Q: The target is a minor tail protein from Azospirillum baldaniorum, possibly a single domain of it: MEGLLPNPYPNIPATPRSTVSAAPRLKFLEYGDGYQQVARDGINALDREMTLVHEYLDSVVAGTLRAFLTANYGQVVTCPTVGDNITRNWLLREWSEQFDGNTSFQFQVKLIETH

The starting binder is a nanobody, numbered sequentially rather than by an antibody scheme: QVQLVETGGGSVQAGDSLTLSCAASERVFSSNLSGWYRQVPGKEREPVAALAGGDDITNYADSVEGRFTISRDNAKNTMYLRMSSLKPEDTAVYYCAAYVRLSLYGGSVYWGQGTQVTVSS

Folding the sequences together gives this model.
């Protein structure tokens, strides 16, 4: 039985430095007379990439986020999107963490939309 | 507004076990990161354990790993902390917390009022 319900990304507040970008996929068709047409490159030709920034996480919250990222690498997760707050499906592309020396952690998590 | 109420605290001797409960007024633990914190008078509140919403990923402070277990029962809107092999150093007021995100940028951390755990030698 393949019951693949995506795990939700933990409800940890992101900072305003979090971003989302969108890059439409387009085809450019050129003809011998120099005429050019533009069309979408397939269905769902709008792909989003999101960076979530979390700051001032304590050790157990940071450990939990780290464990989530490690457990869900290569699997689809759900998360609201920066800006419009619409929940979409994402793949974890990469993440980094930084310890600030005062028992707090910063994470940057990069997500790529999946259809 | 979410209300959290801790129960199960008390006085015990070193080596004993206790289980704390955190009852929520709404469904919060199934989808929100939540956890337990403790505070010794005169010191800052410190993290003890956390549990991710949506799955069962847990994390513990080094001082309690192997002795404490965080869990939840989503049907009862209740989170638990099972504490075993208690030590005098575990004496503190224990608080539960839930991180409820209203949007990506904003949300609230809701805290219980705390329950005292006292461990005697």
């Amino acid at each position: 039985m393949e019951g693949l319900l995506p795990n939700p990304y933990p409800n940890i507040p992101a900072t305003p430095r979090s971003t989302v970008s969108a890059a439409p996929r387009l085809k450019f068709l050129e003809y011998g007379d120099g005429y050019q047409q533009v069309a979408r490159d397939g269905i769902n030709a709008l792909d989003r990439e999101m960076t979530l920034v979390h700051e001032y996480l304590d050790s157990v919250v940071a450990g939990t986020l780290r464990a989530f990222l490690t457990a869900n690498y290569g699997q689809v997760v759900t998360c609201p999107t920066v800006g419009d707050n619409i929940t979409r499906n994402w793949l974890l592309r990469e993440w980094s963490e930084q310890f600030d020396g005062n028992t707090s952690f910063q994470f940057q998590v990069k997500l790529i939309e999946t259809h | 507004q979410v209300q959290l109420v801790e129960t199960g605290g008390g006085s015990v001797q070193a080596g004993d076990s206790l289980t704390l409960s955190c009852a929520a007024s709404e469904r919060v633990f199934s989808s929100n990161l939540s956890g337990w914190y403790r505070q010794v008078p005169g010191k800052e509140r410190e993290p003890v354990a956390a549990l991710a919403g949506g799955d069962d990923i847990t994390n513990y402070a080094d001082s309690v790993e192997g002795r404490f277990t965080i869990s939840r029962d989503n049907a009862k809107n209740t989170m638990y902390l099972r504490m075993s092999s208690l030590k005098p150093e575990d004496t503190a007021v224990y608080y539960c917390a839930a991180y409820v995100r209203l949007s990506l940028y904003g949300g609230s951390v809701y805290w219980g009022q705390g329950t005292q755990v006292t461990v005697s030698s």

Where does it sit?

A: Nothing here has been made or tested, so every structure and binding effect is a prediction. The binder's CDR2 and framework lie along the target's helical stretch from Val60 to Phe68. CDR1 and CDR3 meet the target's loop around Asn11, and CDR3 also reaches target Leu52 and Val82. Each round is compared with the parent, the best design so far.

Q: What do I57K and L104R do in the first round?

A: The variant scores far below the parent and has no reliable pose. Binder Ile57 in CDR2 rests on target Ala67 and Phe68, while Leu104 in CDR3 meets target Leu52 and Val82. Both swaps put a charge against nonpolar side chains, a likely cost, though their effects cannot be separated.

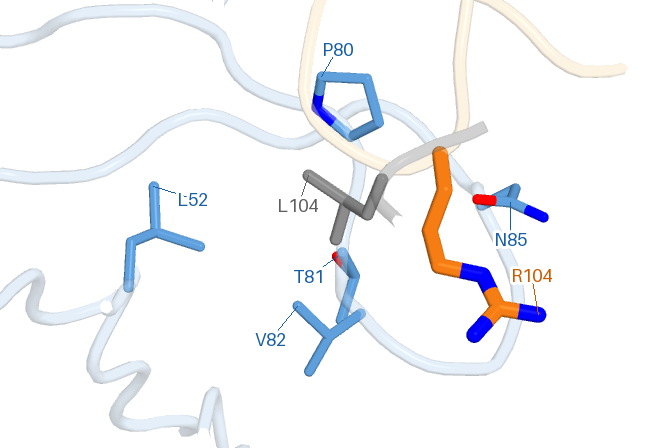
L104R near target Leu52, Pro80 and Val82, with the old side chain gray, the new one orange and target residues blue. Throughout, dashed lines are the polar contacts of just the one model drawn; the description keeps to bonds found in a majority of the models.

Q: What about N59D with Y99K?

A: Predicted affinity falls sharply, and the binder cannot be placed with confidence. Its Asn59 in CDR2 lies against target Val60, Gly63 and Thr64, and its Tyr99 in CDR3 covers target Val61. Charged groups would have to shed water here without an obvious partner, which may explain the fall.

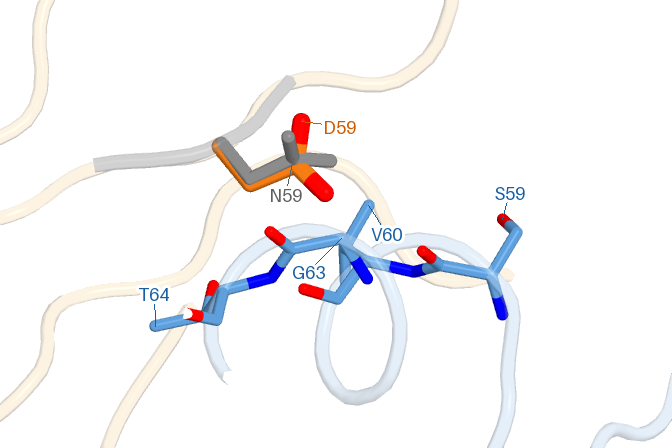
N59D laid onto the parent's pose, beside target Val60, Gly63 and Thr64.

Q: And G54L with D55L, both in CDR2?

A: The pair scores level with the parent, which stays. The original residues only graze the target. Now binder Leu54 meets target Pro8, and Leu55 meets target Asn7 and Phe68, but extra nonpolar contact at this edge brings no net benefit.

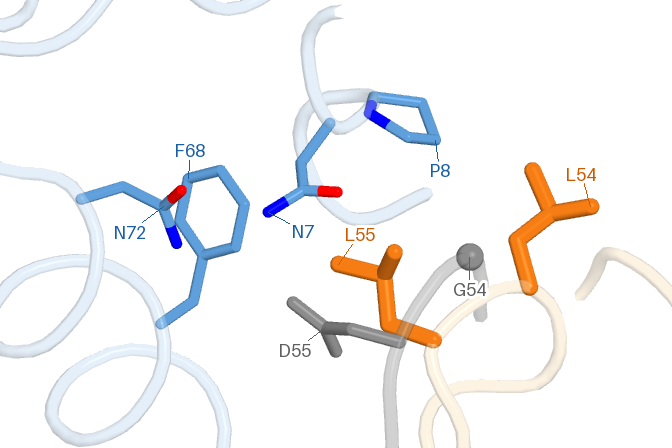
G54L and D55L with target Asn7, Pro8, Phe68 and Asn72.

Q: How does G54A fare with Y105L?

A: Predicted affinity rises, and this becomes the parent. Binder Ala54 makes fuller contact with target Pro8. In CDR3, Tyr105 lay on target Pro16 and Val82, whereas Leu105 turns to target Ala14, and neighboring Leu104 gains a backbone hydrogen bond to target Asn85. The smaller side chain may let the loop settle differently, but either swap could be responsible.

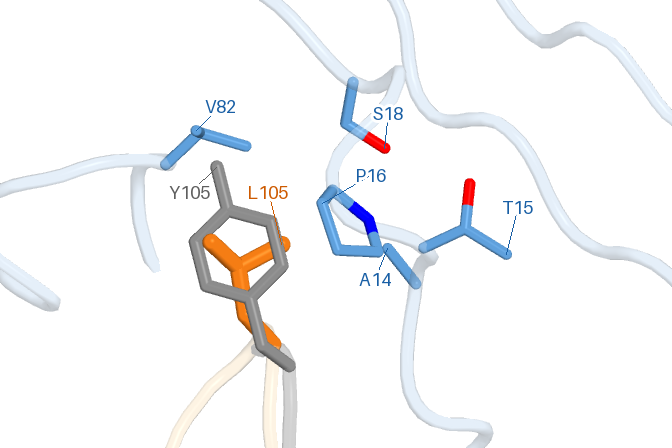
Y105L with target Ala14, Thr15, Pro16 and Val82.

Q: What happens with L51K and G107P?

A: The design ranks worse. Before and after, binder position 51 only brushes target Thr64, and position 107 target Pro13. However, binder Arg101 loses its hydrogen bonds to target Asn11 and the Pro10 backbone. Proline restricts a backbone that glycine leaves flexible, so it may distort CDR3, although the lysine could also contribute.

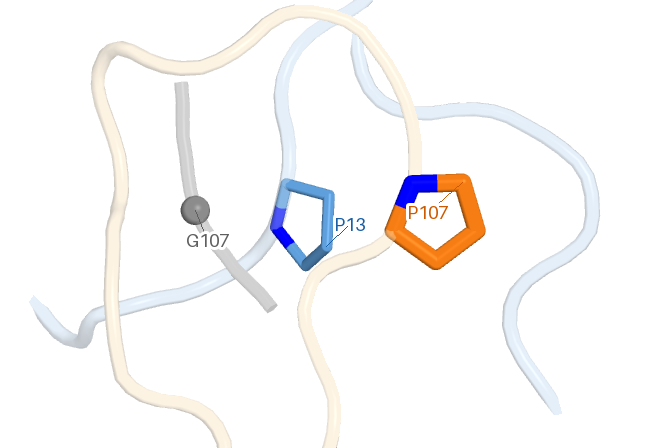
G107P near target Pro13, with the old binder laid onto the new pose.

Q: Suppose the swaps are N59Y and Y99F?

A: That scores far below the parent. Binder Tyr59 touches the same helix residues as the asparagine, while Phe99, lacking the hydroxyl, keeps target Val61 but loses Pro13. Binder Arg101 and Leu104 both leave target Pro80, and the bond to target Asn85 disappears. Added bulk at 59 or the missing hydroxyl may shift CDR3.

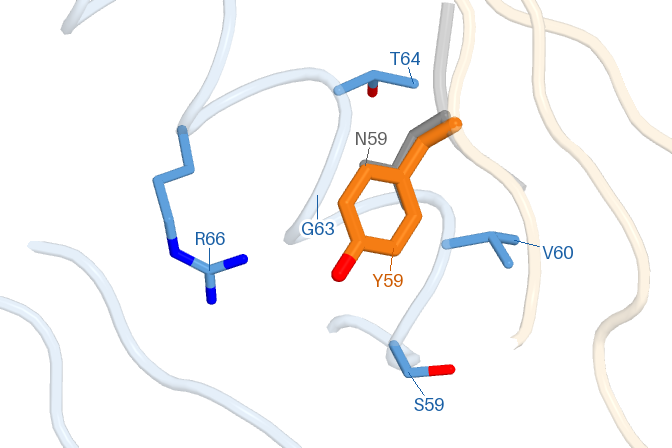
N59Y with target Val60, Gly63, Thr64 and Arg66.

Q: What comes of S103G and G107S in CDR3?

A: Predicted affinity falls. Binder position 103 stays marginally in touch with target Asn85, and Ser107 gains contact with target Pro13. Yet binder Leu104 loses both target Ala14 and its bond to Asn85. Moving a glycine changes where a loop can bend, which plausibly unsettles the leucine.

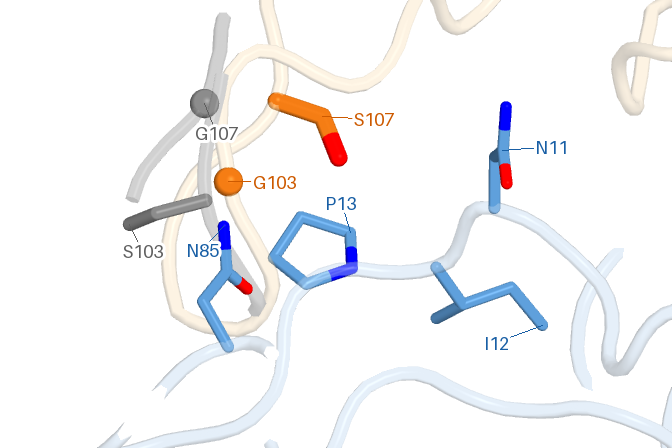
S103G and G107S with target Asn11, Pro13 and Asn85.

Q: And R101L with S103V?

A: It ranks far worse. Binder Arg101 hydrogen-bonds to target Asn11 and the backbones of Pro10 and Ile12, and also touches Pro80. Leucine has no side-chain donors and retains only a contact with Asn11. Binder Val103 sits clear of the target, and Leu104 loses its bond to target Asn85. The missing polar network is a likely cause.

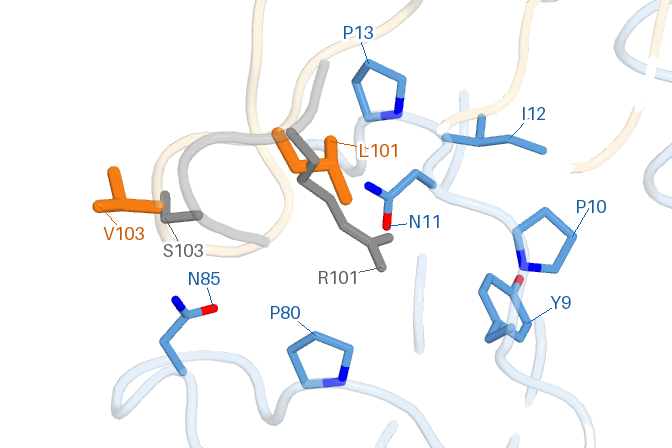
R101L and S103V with target Pro10, Asn11, Ile12, Pro80 and Asn85.

Q: What do A52L and D56G do in CDR2?

A: The variant scores above the parent and replaces it. Binder Ala52 hardly reaches target Thr64, but leucine spans target Pro10, Ile12 and Thr64, apparently filling a gap between loop and helix. Binder Ala50 gains target Val61, although Leu33, Tyr99 and Arg101 each give up a contact. Position 56 makes no lasting contact either way, so leucine is the likelier contributor, though it is not tested alone.

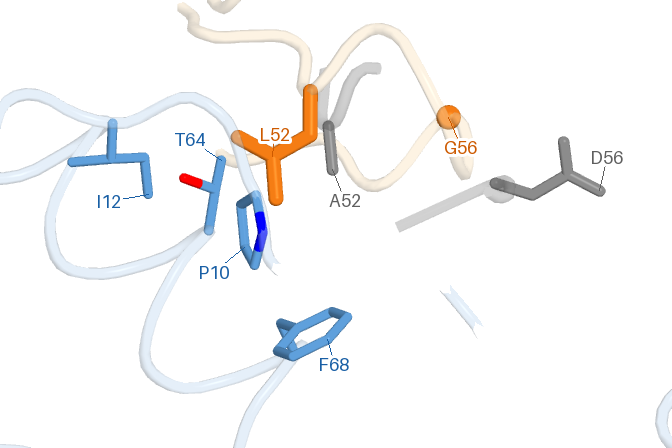
A52L and D56G with target Pro10, Ile12, Thr64 and Phe68.

Q: How about G106R and S108E?

A: Predicted affinity is essentially unchanged, and the parent stays. Neither CDR3 position engages the target before or after, so the new charges probably remain in water.

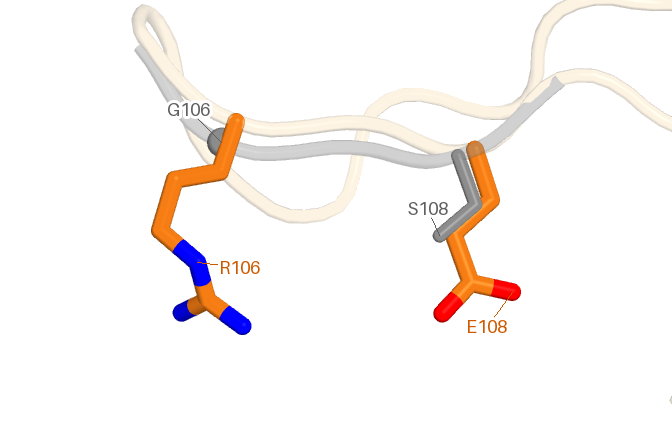
G106R and S108E, with no target residue near enough to draw.

Q: What follows from A50Y with R101Q?

A: The design ranks far worse, with no dependable pose. Binder Ala50 in CDR2 sits against target Val60 and Val61, where a tyrosine ring may not fit. Glutamine can form hydrogen bonds, but it is shorter than Arg101 and uncharged, so it may not hold target Asn11 the same way.

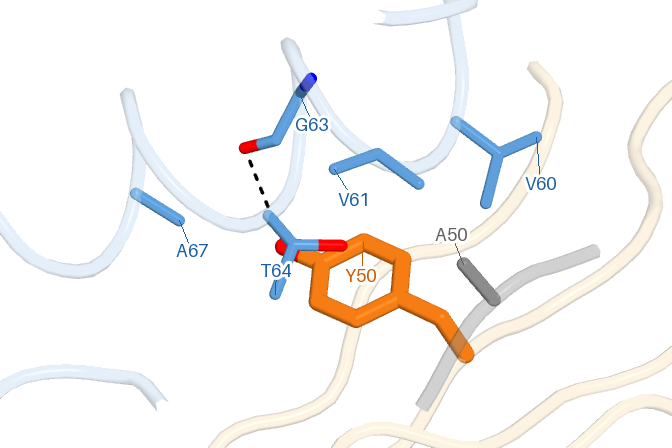
A50Y with target Val60, Val61 and Thr64.

Q: And I57L with L105I?

A: Predicted affinity falls. Binder Leu57 keeps target Ala67 and Phe68 but loses Thr64, and binder Leu52 trades target Ile12 and Thr64 for Phe68. Binder Ile105 adds target Thr15 and Pro16 to Ala14, and Leu33 and Tyr99 regain helix contacts, without making up the difference. Both swaps only move a branch point, suggesting that shape matters as well as hydrophobicity.

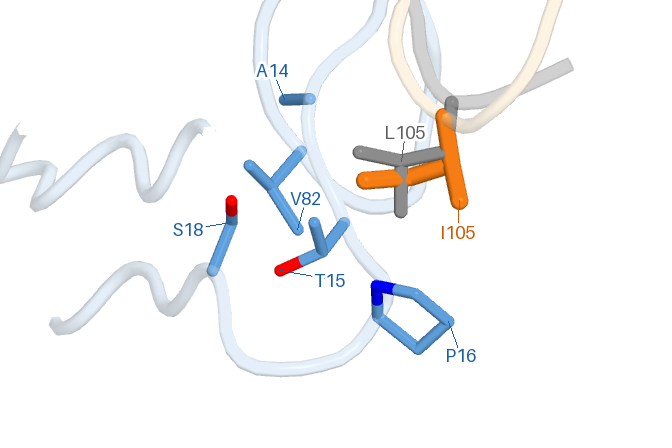
L105I with target Ala14, Thr15 and Pro16.

Q: What about N59P and Y99R?

A: They score far below the parent, leaving the binding pose uncertain. Proline removes a backbone donor and may distort the binder where it faces target Val60, Gly63 and Thr64. Arginine replaces a ring that now lies along target Asn11, Ile12 and Pro13 with a flexible, charged chain. Either could disrupt the fit.

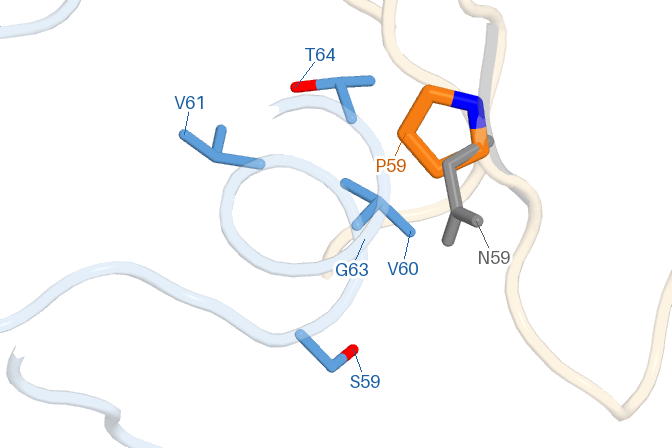
N59P laid onto the parent's pose, beside target Val60, Gly63 and Thr64.

Q: How do V28T and D55S fare?

A: The variant ranks better and becomes the parent. Binder position 28 in CDR1 stays away from the target, and Ser55 gives up the aspartate's glancing contact with target Phe68. The contacts do not explain the gain.

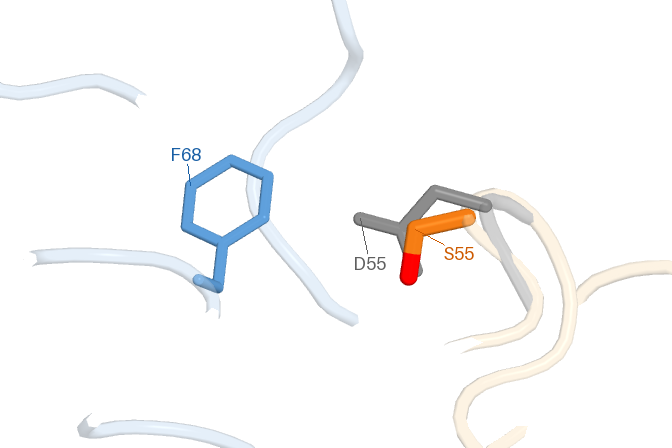
D55S near target Phe68.

Q: What happens with I57M and L105V?

A: Predicted affinity drops steeply. Unbranched binder Met57 loses target Thr64, as leucine did, while Val105 adds target Pro16. Binder Leu104 exchanges its bond to target Asn85 for a backbone bond and contact with Ala14, and Tyr99 leaves target Asn11 and Ile12. Valine, like isoleucine, branches close to the backbone and may suit 105 poorly, but both come paired with a swap at 57.

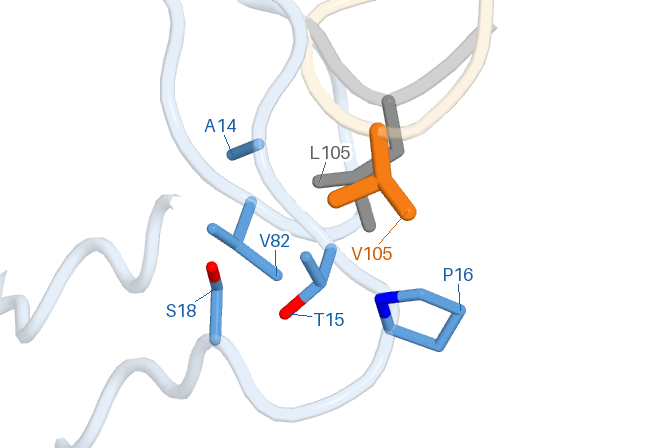
L105V with target Ala14, Thr15 and Pro16.

Q: And L52Q with L104M?

A: This scores below the parent. Binder Gln52 forms hydrogen bonds to target Thr64 but loses Ile12. Binder Met104 keeps the leucine's contacts and adds target Ala14 and Cys79, and Arg101 and Leu105 also gain contacts, while Tyr99 loses target Asn11 and Ile12. The additions may not repay the lost nonpolar cover over Ile12.

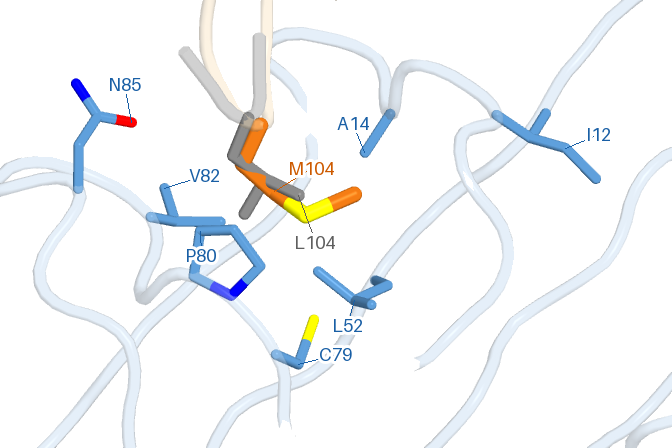
L104M with target Ala14, Leu52, Cys79, Pro80, Val82 and Asn85.

Q: What do N59R and S103H do?

A: The design ranks far worse, and no trustworthy pose emerges. Arginine brings length and charge to binder Asn59's close fit against target Gly63, and histidine adds a ring where Ser103 skims target Asn85. Every replacement so far at 59 accompanies a large fall, suggesting a need for a small, neutral, polar residue, though each has a companion swap.

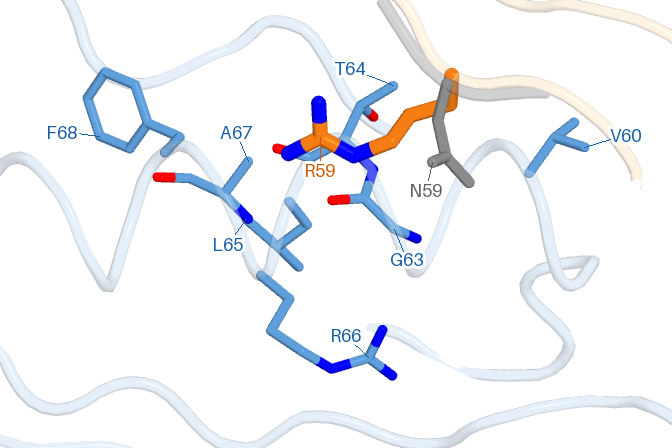
N59R laid onto the parent's pose, beside target Val60, Gly63, Thr64 and Arg66.

Q: What about L33T with L52W?

A: Predicted affinity falls a long way, and the binder has no convincing placement. Its Leu33 in CDR1 touches target Ile12 and Val61, and its Leu52 also meets Ile12. Threonine is probably too short and polar to cover that patch, while tryptophan may overfill the adjoining gap.

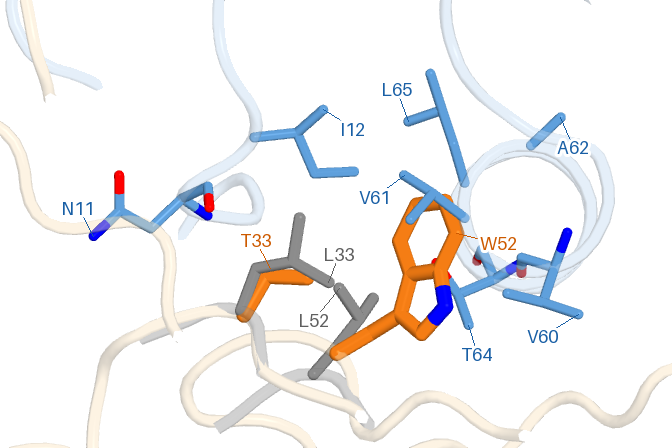
L33T and L52W laid onto the parent's pose, near target Ile12, Val61 and Thr64.

Q: And L52F with Y99G?

A: The pair scores far below the parent, again without a reliable pose. Phenylalanine puts a rigid ring where binder Leu52 fits among target Pro10, Ile12 and Thr64. Glycine removes the whole side chain that lay along target Asn11 to Pro13. Crowding, an empty space or both could be responsible.

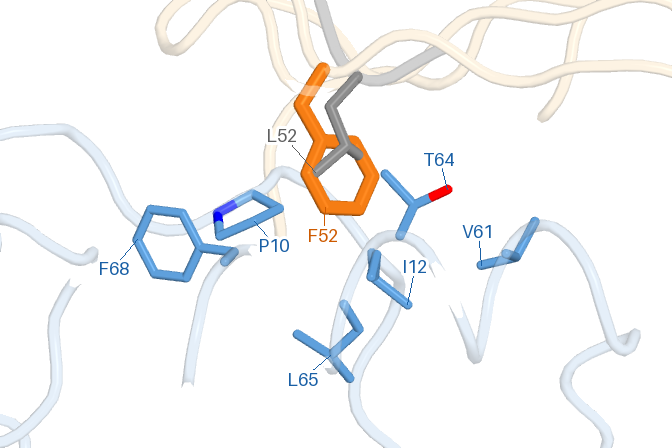
L52F with target Pro10, Ile12, Thr64 and Phe68.

Q: Which design is best overall?

A: The one carrying V28T, A52L, G54A, D55S, D56G and Y105L, which ranks far better than the start and has a confidently predicted interface: QVQLVETGGGSVQAGDSLTLSCAASERTFSSNLSGWYRQVPGKEREPVAALLGASGITNYADSVEGRFTISRDNAKNTMYLRMSSLKPEDTAVYYCAAYVRLSLLGGSVYWGQGTQVTVSS

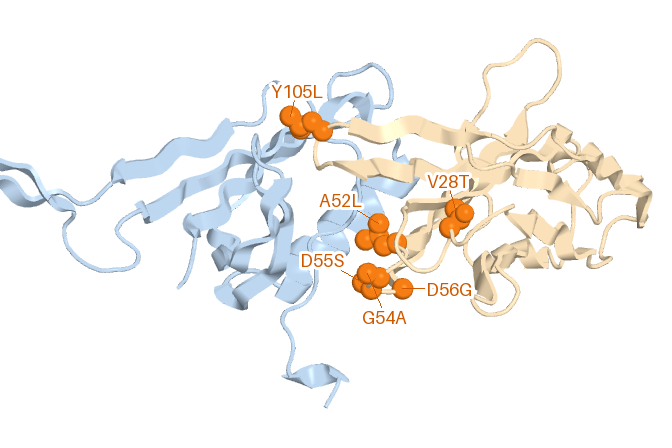
The final complex, with the target pale blue, the binder pale orange and side chains that differ from the start as orange spheres.

Q: What does this target want from a binder?

A: With the caution that swaps always come in pairs, the predictions favor well-fitted, uncharged side chains along the target's helix and around its Ile12. That means binder Leu33 and Leu52 on Ile12, a small Ala50 on Val60 and Val61, Ile57 on Thr64, Ala67 and Phe68, and Asn59 over Gly63. Framework Tyr37 and Pro47, never varied, meet target Asp58.

At the target's loop, they favor hydrogen bonds to Asn11 from binder Asn32 and Arg101, with Tyr99 alongside. Binder Leu104 covers target Leu52, Pro80 and Val82 while its backbone bonds to Asn85, and Leu105 rests on target Ala14 and Thr15.

The predictions argue against new charges on the nonpolar surfaces, aromatic rings at binder positions 50, 52 and 59, and replacing Tyr99, Arg101, Ser103 or Gly107. They tolerate charge at 106 and 108, away from the target, and they do not reward extra contacts that come at the expense of the central fit.